# Designing a minibinder for a tail fiber assembly protein

The target is a tail fiber assembly protein from Enterobacterales, possibly just one domain of it.

Target sequence: MQFFKRFTRYHPVEGEQAELAEKHNVMFLRSEDGTDWYEAQKKFATDTMKLVIDDEGIIRSFSRDITTLWPVDKSVAEVEYNTSFDDVWIDGGWQYRDGKVSPRVYTQSELIEQAERKKSSLLAEAMAAIAPLERAVKLDIATSDEITLLEVWERYSVMVNRVDTSKPEWPTPPGTSKPLEIVWPEVPDNVA

Its site includes strand residue Arg9, helical residues Glu19, Leu20, His24, Tyr38, Thr67 and Thr68, and loop residues Asn25, Val26, Met27, Leu69, Trp70 and Val72.

Starting binder, 63 residues: MLEDLIAAVEQYRDEIRKNPEAEIRFNGKEYTVTMFDDDGQPFASVRDPKGKILFVVELTEEQ

Here is the predicted structure of the unmutated complex.
């Protein structure tokens, strides 16, 4: 299993690569151990998963085909492929450490920030749904269904705005009761 | 040839700057050209139809 630490841009000094870099502005990458990215690609097995990871260990990209990756300022790791990769996302929720892929462990302030972002997103969605319905009511052209839908979205918006995001789900020590989880109002079904 | 494809991509640099992801045709094949920024400098990655990155080139200034 291969691991190449942090690739950065470099300028090849001889051969066809140097000509491409100098005359055609082609970018080349080299790992901390001095291995060129195209040469490093040859060392990876065909049937493994390749991970592009940042300095914090967060997975930012992955592929079974090493040739599809471009790891600027990133390390590249190789792990055995398994079906758990069907659930891995490049949203920053997964980490690599010492040959292992796992869900990222978030700090309390990160959890609060995630909750705040979700609250803001839900409020924005509600405002977008409310605006056209409000116009229809103001212009006295709203149907009875539109009036009902407006009330549903307005009620939802009020409930979302009241959510306390300061106490997100806490890590649970072994043998303790389930932590408090933020309860979000149910999103209305239809946007007019 | 690689150099010929690089020259083709350079001919499309104005379109690439306007459309951060563009497709170009070269020798009967479609290539995906994606613009990205690195430390304030614009680059373009060029992918073949299977997604393989063939090269990455720094886009020169317009003068």
């Amino acid at each position: 299993m291969q691991f190449f630490k942090r690739f950065t841009r470099y300028h090849p000094v001889e051969g066809e690569q140097a000509e491409l870099a100098e005359k055609h502005n082609v970018m080349f990458l080299r790992s901390e151990d001095g291995t060129d990215w195209y040469e490093a690609q040859k060392k990876f097995a065909t049937d493994t998963m390749k991970l592009v990871i940042d300095d914090e260990g967060i997975i930012r990209s992955f592929s079974r085909d090493i040739t599809t990756l471009w790891p600027v300022d990133k390390s590249v790791a190789e792990v055995e492929y398994n079906t758990s990769f069907d659930d891995v996302w490049i949203d920053g929720g997964w980490q690599y450490r010492d040959g292992k892929v796992s869900p990222r462990v978030y700090t309390q302030s990160e959890l609060i920030e995630q909750a705040e972002r979700k609250k803001s997103s839900l409020l924005a969605e509600a405002m977008a749904a409310i605006a056209p319905l409000e116009r229809a009511v103001k212009l006295d052209i709203a149907t009875s269904d539109e009036i009902t839908l407006l009330e549903v979205w307005e009620r939802y918006s009020v409930m979302v705005n009241r959510v306390d995001t300061s106490k997100p789900e806490w890590p649970t020590p072994p043998g303790t009761s389930k932590p408090l989880e933020i309860v979000w109002p149910e999103v209305p079904d239809n946007v007019a | 040839m690689l150099e010929d494809l690089i020259a083709a991509v350079e001919q499309y640099r104005d379109e690439i700057r306007k459309n951060p992801e563009a497709e170009i045709r070269f020798n009967g094949k479609e290539y995906t050209v994606t613009m990205f920024d690195d430390d304030g400098q614009p680059f373009a990655s060029v992918r073949d139809p299977k997604g393989k990155i063939l090269f990455v080139v720094e886009l020169t200034e317009e003068q």

Every structure and binding verdict here comes from computation, not experiment. Each step changes the reference, the best binder so far.

## The binder's fourth strand and its surroundings

Q: Is Val56Trp/Val57His predicted to weaken or strengthen binding?

A: It weakens it greatly, leaving no reliable pose. The binder's Val56 pairs backbones with target Met27 and rests against Met27 and Trp70, while Val57 meets target Asn25. Bulky rings may crowd this pairing.

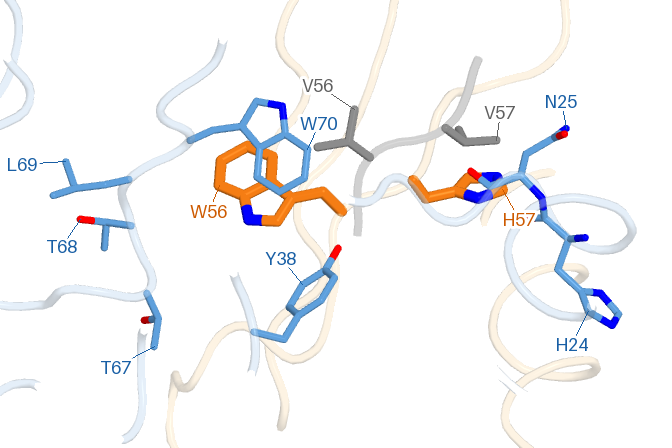
Val56Trp/Val57His near target Asn25 and Trp70, with old side chains gray, new ones orange and target residues blue. The close-ups each come from a single predicted structure, whose polar contacts are dashed; the text counts only contacts that most of the models share.

Q: Does Ile6Leu/Arg47Tyr bring stronger predicted binding?

A: No, it falls sharply, and placement becomes uncertain. Helical Ile6 touches target His24, and third-strand Arg47 hydrogen-bonds to target Thr68's backbone. Tyrosine may be unable to reproduce that long reach.

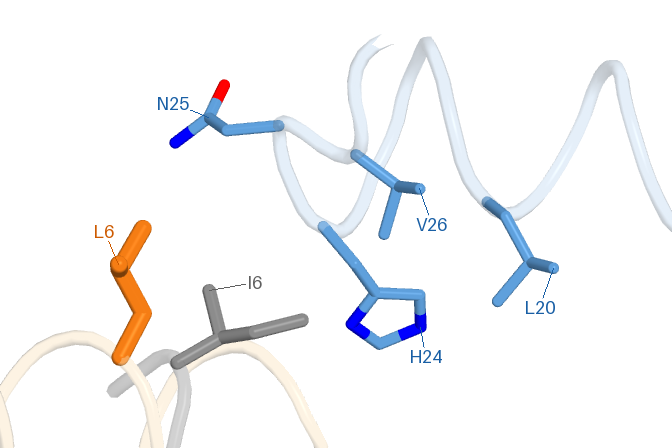
Ile6Leu near target Leu20 and His24.

Q: Does Phe43Tyr/Ile53Leu/Phe55Val sacrifice predicted strength?

A: Yes, heavily, with no dependable pose. Phe43 lies against target Arg9 and Met27. Loop residue Ile53 pairs backbones with target Thr67 and contacts Thr68 and Trp70, while Phe55 grazes target Val26 and Tyr38. Any of the three changes could be responsible.

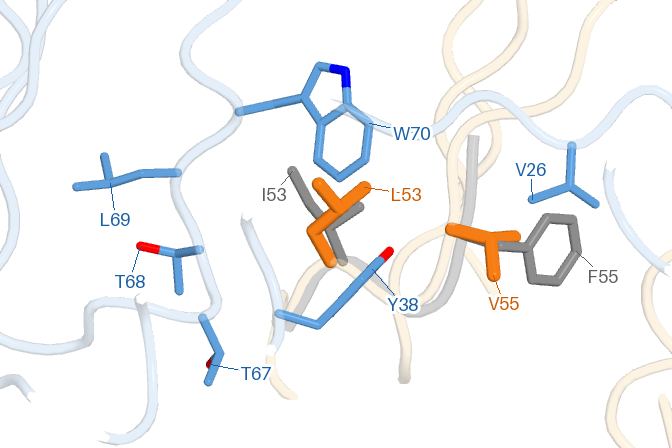
Ile53Leu/Phe55Val near target Val26, Tyr38 and Trp70.

Q: Does Lys52Tyr/Phe55Trp hurt or help modelled binding?

A: It hurts badly, and no convincing complex forms. Flexible Lys52, which leans on target Thr67, becomes a rigid ring, and the ring at 55 grows. Either may fit poorly.

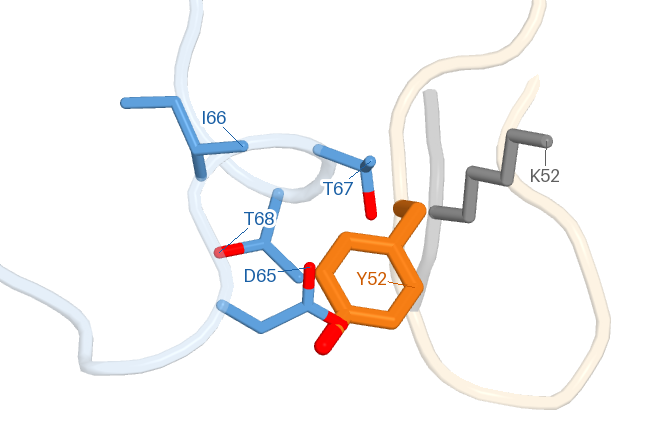
Lys52Tyr near target Thr67 and Thr68.

Q: Should we expect Leu54Met/Val57Asn/Glu58Asp to weaken or strengthen binding?

A: To weaken it severely, with no trustworthy pose. In the reference, Leu54 brushes target Tyr38, and Glu58 forms a salt bridge with target Arg9 and a backbone bond with Asn25. Asparagine and aspartate favor strands poorly, which may loosen this edge.

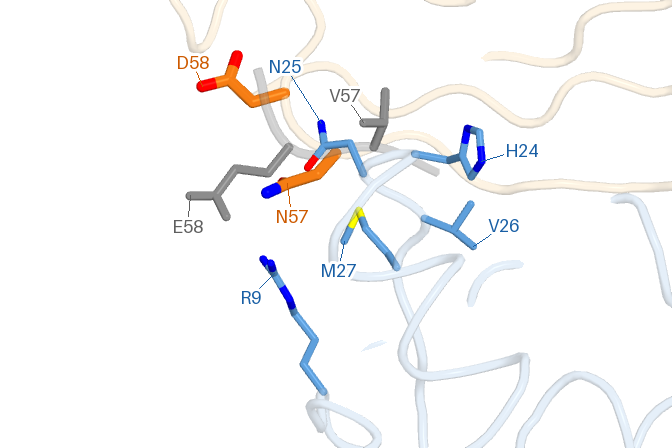
Val57Asn/Glu58Asp near target Arg9 and Asn25.

Q: Does Phe43Ala/Val56Ala give stronger computed binding?

A: No, it weakens. Ala56 keeps valine's partners, but Ala43 loses target Arg9. The binder's Phe36 and Asp38 now reach target Met27, and Asp38 bridges to Arg9, apparently without making up for the smaller side chains.

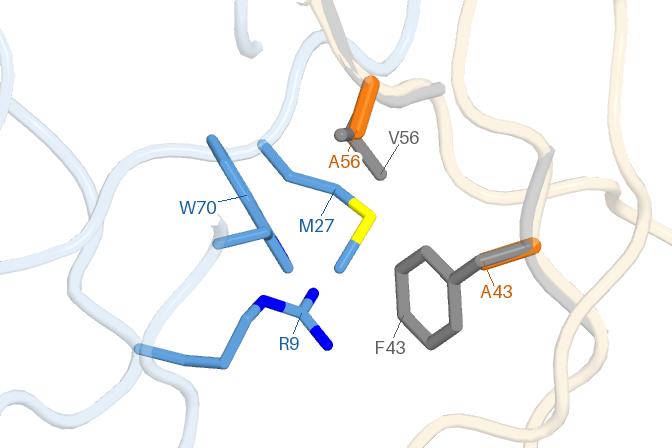
Phe43Ala/Val56Ala near target Arg9, Met27 and Trp70.

Q: Does Lys52Arg/Val57Ala cost predicted strength?

A: Yes, a great deal. Arg52 still meets target Thr67, but Ala57 only skims Asn25 and its neighbours, and the binder's Arg47 loses its hydrogen bond. Alanine may be too small here.

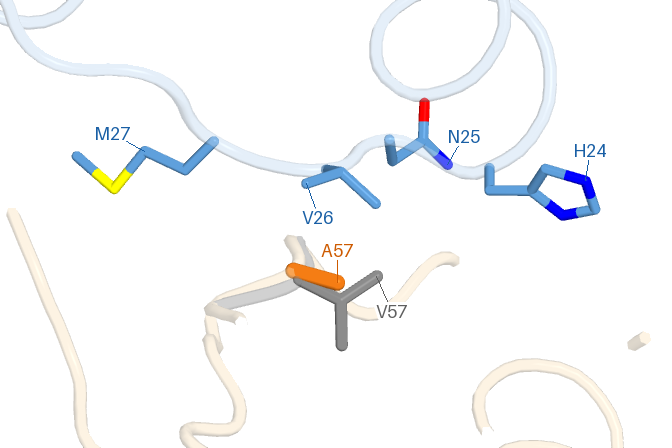
Val57Ala near target His24 through Met27.

Q: Does Gln41Asn/Val57Ile hurt or help predicted binding?

A: Neither, so the reference stays. Binder position 41 has no lasting contact before or after. Ile57 retains target Asn25 and adds Val26, suggesting that another branched, nonpolar residue fits.

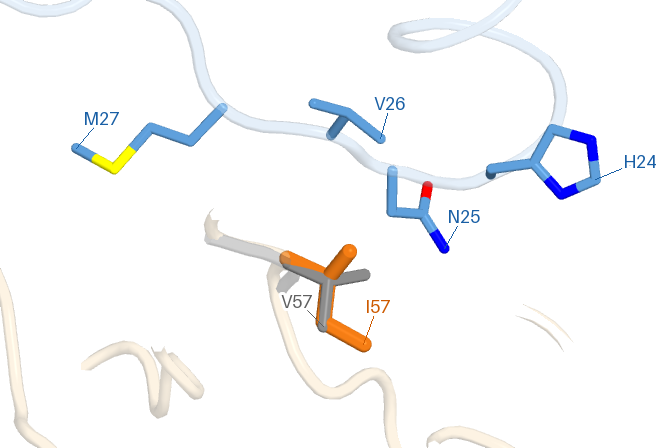
Val57Ile near target Asn25 and Val26.

Q: Does Arg47Leu/Phe55Met weaken or strengthen modelled binding?

A: It weakens it sharply, leaving the pose unresolved. Leucine's side chain cannot hydrogen-bond to target Thr68. Phe55 may also matter more than its faint contacts suggest.

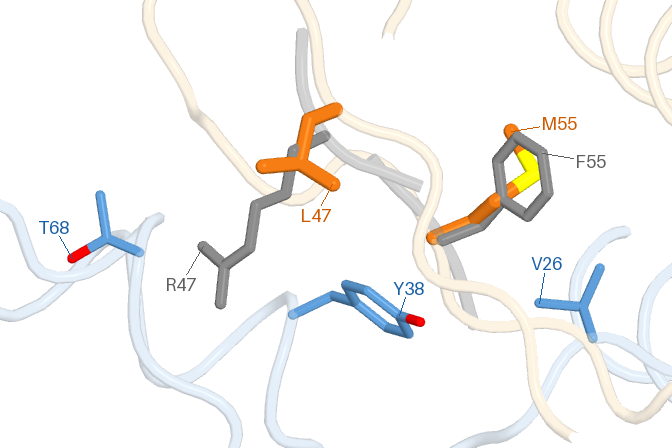
Arg47Leu/Phe55Met near target Val26, Tyr38 and Thr68.

Q: Does Gln41Trp/Val56Ile bring stronger predicted binding?

A: No, it is much weaker. Trp41 finds no steady partner, and Ile56 keeps target Met27 and Trp70, but Arg47's bond to target Thr68 disappears. The contacts leave the cause unclear.

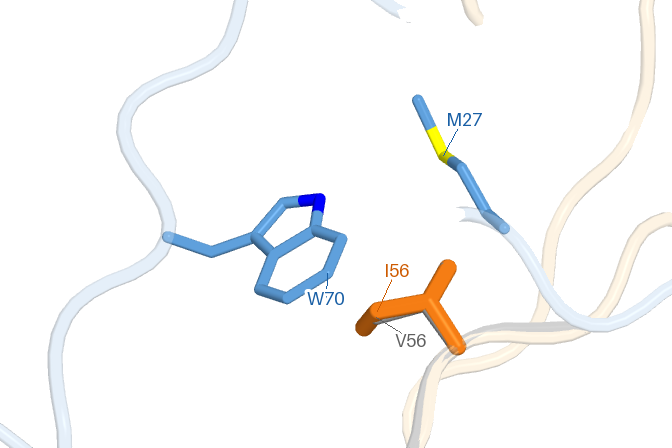
Val56Ile near target Met27 and Trp70.

## The binder's helix and sheet

Q: Does Leu2Ile/Glu3Ala sacrifice predicted strength?

A: No, it is roughly preserved, and the reference stays. Ile2 settles against target Leu20, which leucine only brushed. Ala3 touches target His24 and removes a negative charge beside Glu19, with no clear payoff.

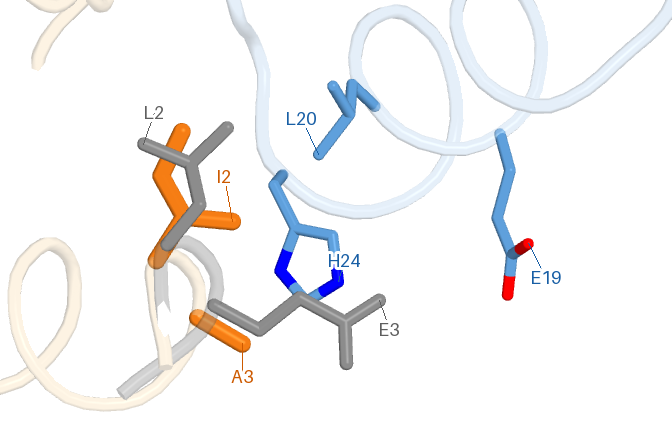
Leu2Ile/Glu3Ala near target Glu19, Leu20 and His24.

Q: Does Glu3Arg/Ile53Lys/Leu54Asp hurt or help computed binding?

A: It hurts greatly, and no credible pose remains. Arginine could complement target Glu19, but charges replace two nonpolar residues near target Trp70 and Tyr38, where burying them is probably costly.

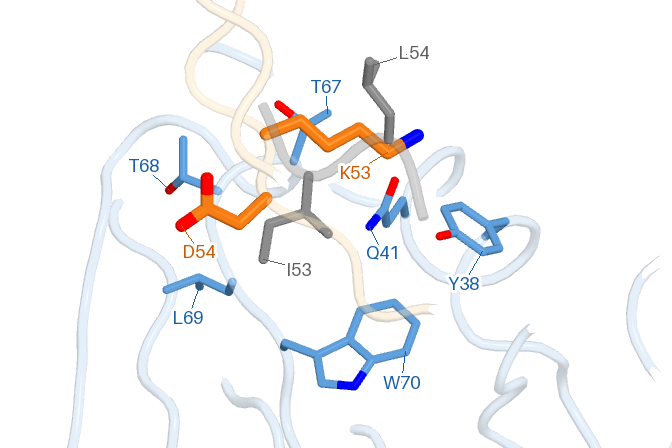
Ile53Lys/Leu54Asp near target Tyr38 and Trp70.

Q: Is Glu3Thr/Val56Leu expected to weaken or strengthen binding?

A: To weaken it drastically, with no settled placement. Since alanine is tolerated at binder position 3, suspicion falls on Leu56, perhaps too long against target Met27 and Trp70, though threonine also suits helices poorly.

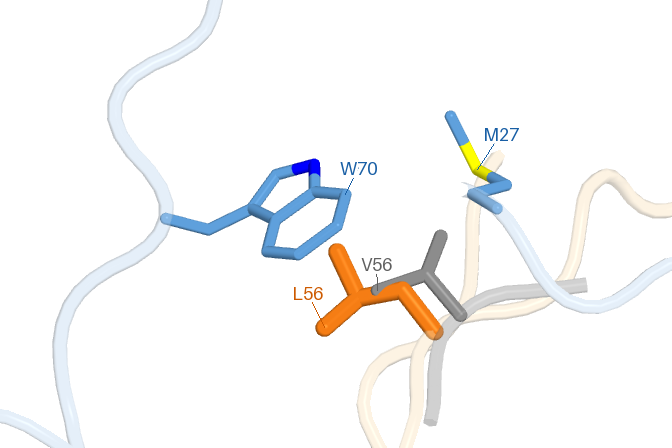
Val56Leu near target Met27 and Trp70.

Q: Does Ser45Thr/Glu58Leu bring stronger predicted binding?

A: Yes, and this becomes the reference. Leu58 gives up the salt bridge to target Arg9, keeps the backbone bond to Asn25 and now packs against it. The binder's Gln41 hydrogen-bonds to Arg9, while Phe36 and Asp38 reach target Met27. Position 45 has no steady contact either way, though threonine might stabilize its strand.

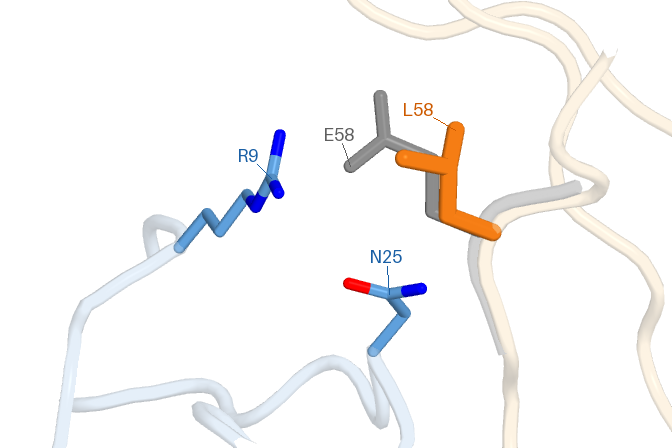
Glu58Leu near target Arg9 and Asn25.

## The binder's second strand and its neighbours

Q: Does Asp38Thr/Lys52Glu sacrifice modelled strength?

A: Yes, severely, leaving no reliable pose. Threonine removes a negative charge near target Asp73, which seems harmless, although Asp38 also touches Met27. The charge reversal beside target Thr67 may be the problem.

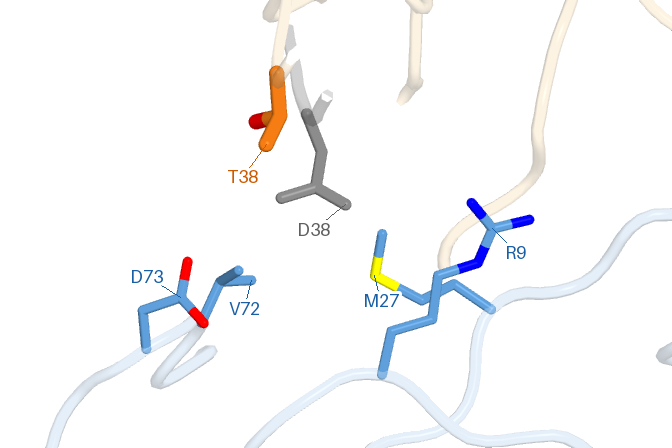
Asp38Thr near target Met27, Val72 and Asp73.

Q: Does Glu3Lys/Asp38Val/Ala44Val hurt or help predicted binding?

A: It helps, and all three changes join the reference. Lys3 trades a like charge near target Glu16 for a salt bridge with Glu19, still touching His24. Val38 removes the like charge near target Asp73 and contacts both Met27 and Val72. Position 44 stays without a steady partner.

Elsewhere, the binder's Asp39 gains a bridge to target Arg9 and Val57 reaches Val26, while Ile6 and Phe36 lose packing. Better matching of charge and nonpolar surface plausibly explains the gain, but no change is isolated.

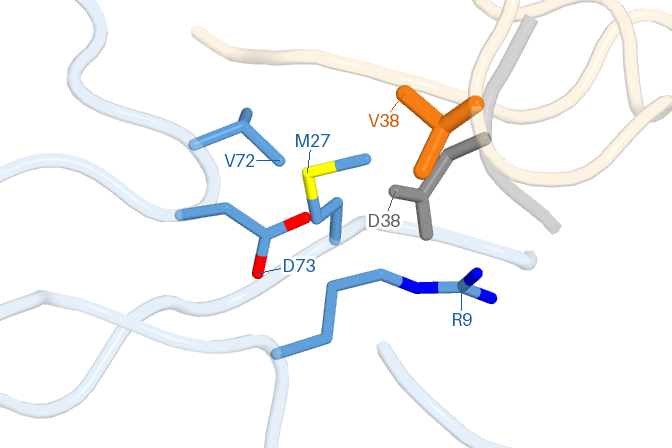
Asp38Val near target Met27, Val72 and Asp73.

Q: Does Phe36Met/Val56Ser/Leu58Lys weaken or strengthen computed binding?

A: It weakens it. Met36 firms up a faint contact with target Val72, and Ser56 and Lys58 keep their partners, but Asp39's salt bridge and Arg47's hydrogen bond vanish. Polar serine may suit target Met27 and Trp70 poorly.

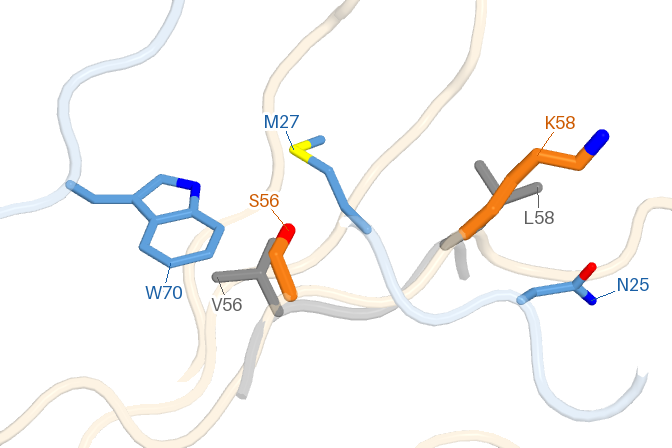
Val56Ser/Leu58Lys near target Asn25, Met27 and Trp70.

Q: Does Val38Thr/Phe43Ala/Val56Ala give stronger predicted binding?

A: No, it weakens. Thr38 loses target Val72, and Ala43 leaves Arg9 and scarcely reaches Met27, though Ala56 retains its contacts. The binder's Phe36 and Thr45 gain packing, but Asp39 and Gln41 release Arg9, and Leu54 loses a backbone hydrogen bond to target Tyr38. Shrinking these side chains probably leaves the patch underfilled.

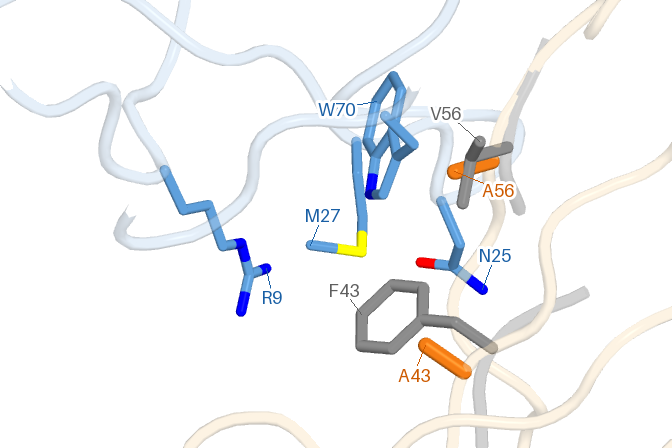
Phe43Ala/Val56Ala near target Arg9, Met27 and Trp70.

## The whole interface

The best design carries Glu3Lys/Asp38Val/Ala44Val/Ser45Thr/Glu58Leu. It is predicted to bind far better than the start, with a confidently modelled interface.

Final sequence: MLKDLIAAVEQYRDEIRKNPEAEIRFNGKEYTVTMFDVDGQPFVTVRDPKGKILFVVLLTEEQ

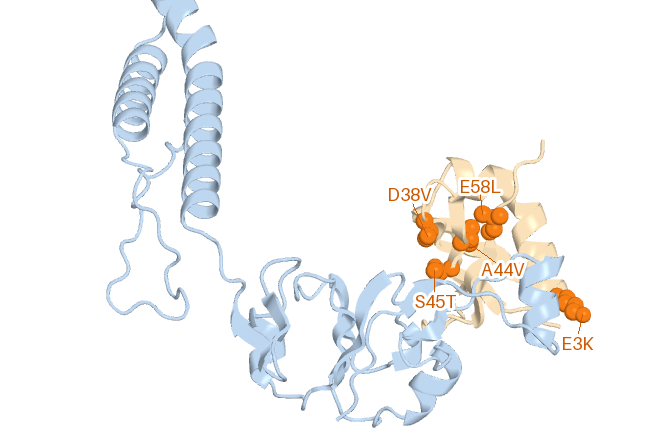
The final complex, with the target pale blue, the binder pale orange and side chains differing from the start as orange spheres.

The predictions favor backbone pairing from binder positions 53, 56 and 58 to target Thr67, Met27 and Asn25. Around it they favor nonpolar side chains: Val38 and Phe43 over target Met27, Ile53 and Val56 against Trp70, valine or isoleucine at 57, and Leu58 against Asn25.

The favored polar partners are Lys3 for target Glu19, Asp39 and Gln41 for Arg9, and Arg47 for the Thr68 backbone.

Because changes always come in groups, the warnings are inferences. The predictions discourage anything larger or smaller than valine at binder position 56, alanine at 43 or 57, charges at 53 and 54, and replacing Arg47, Lys52 or Phe55.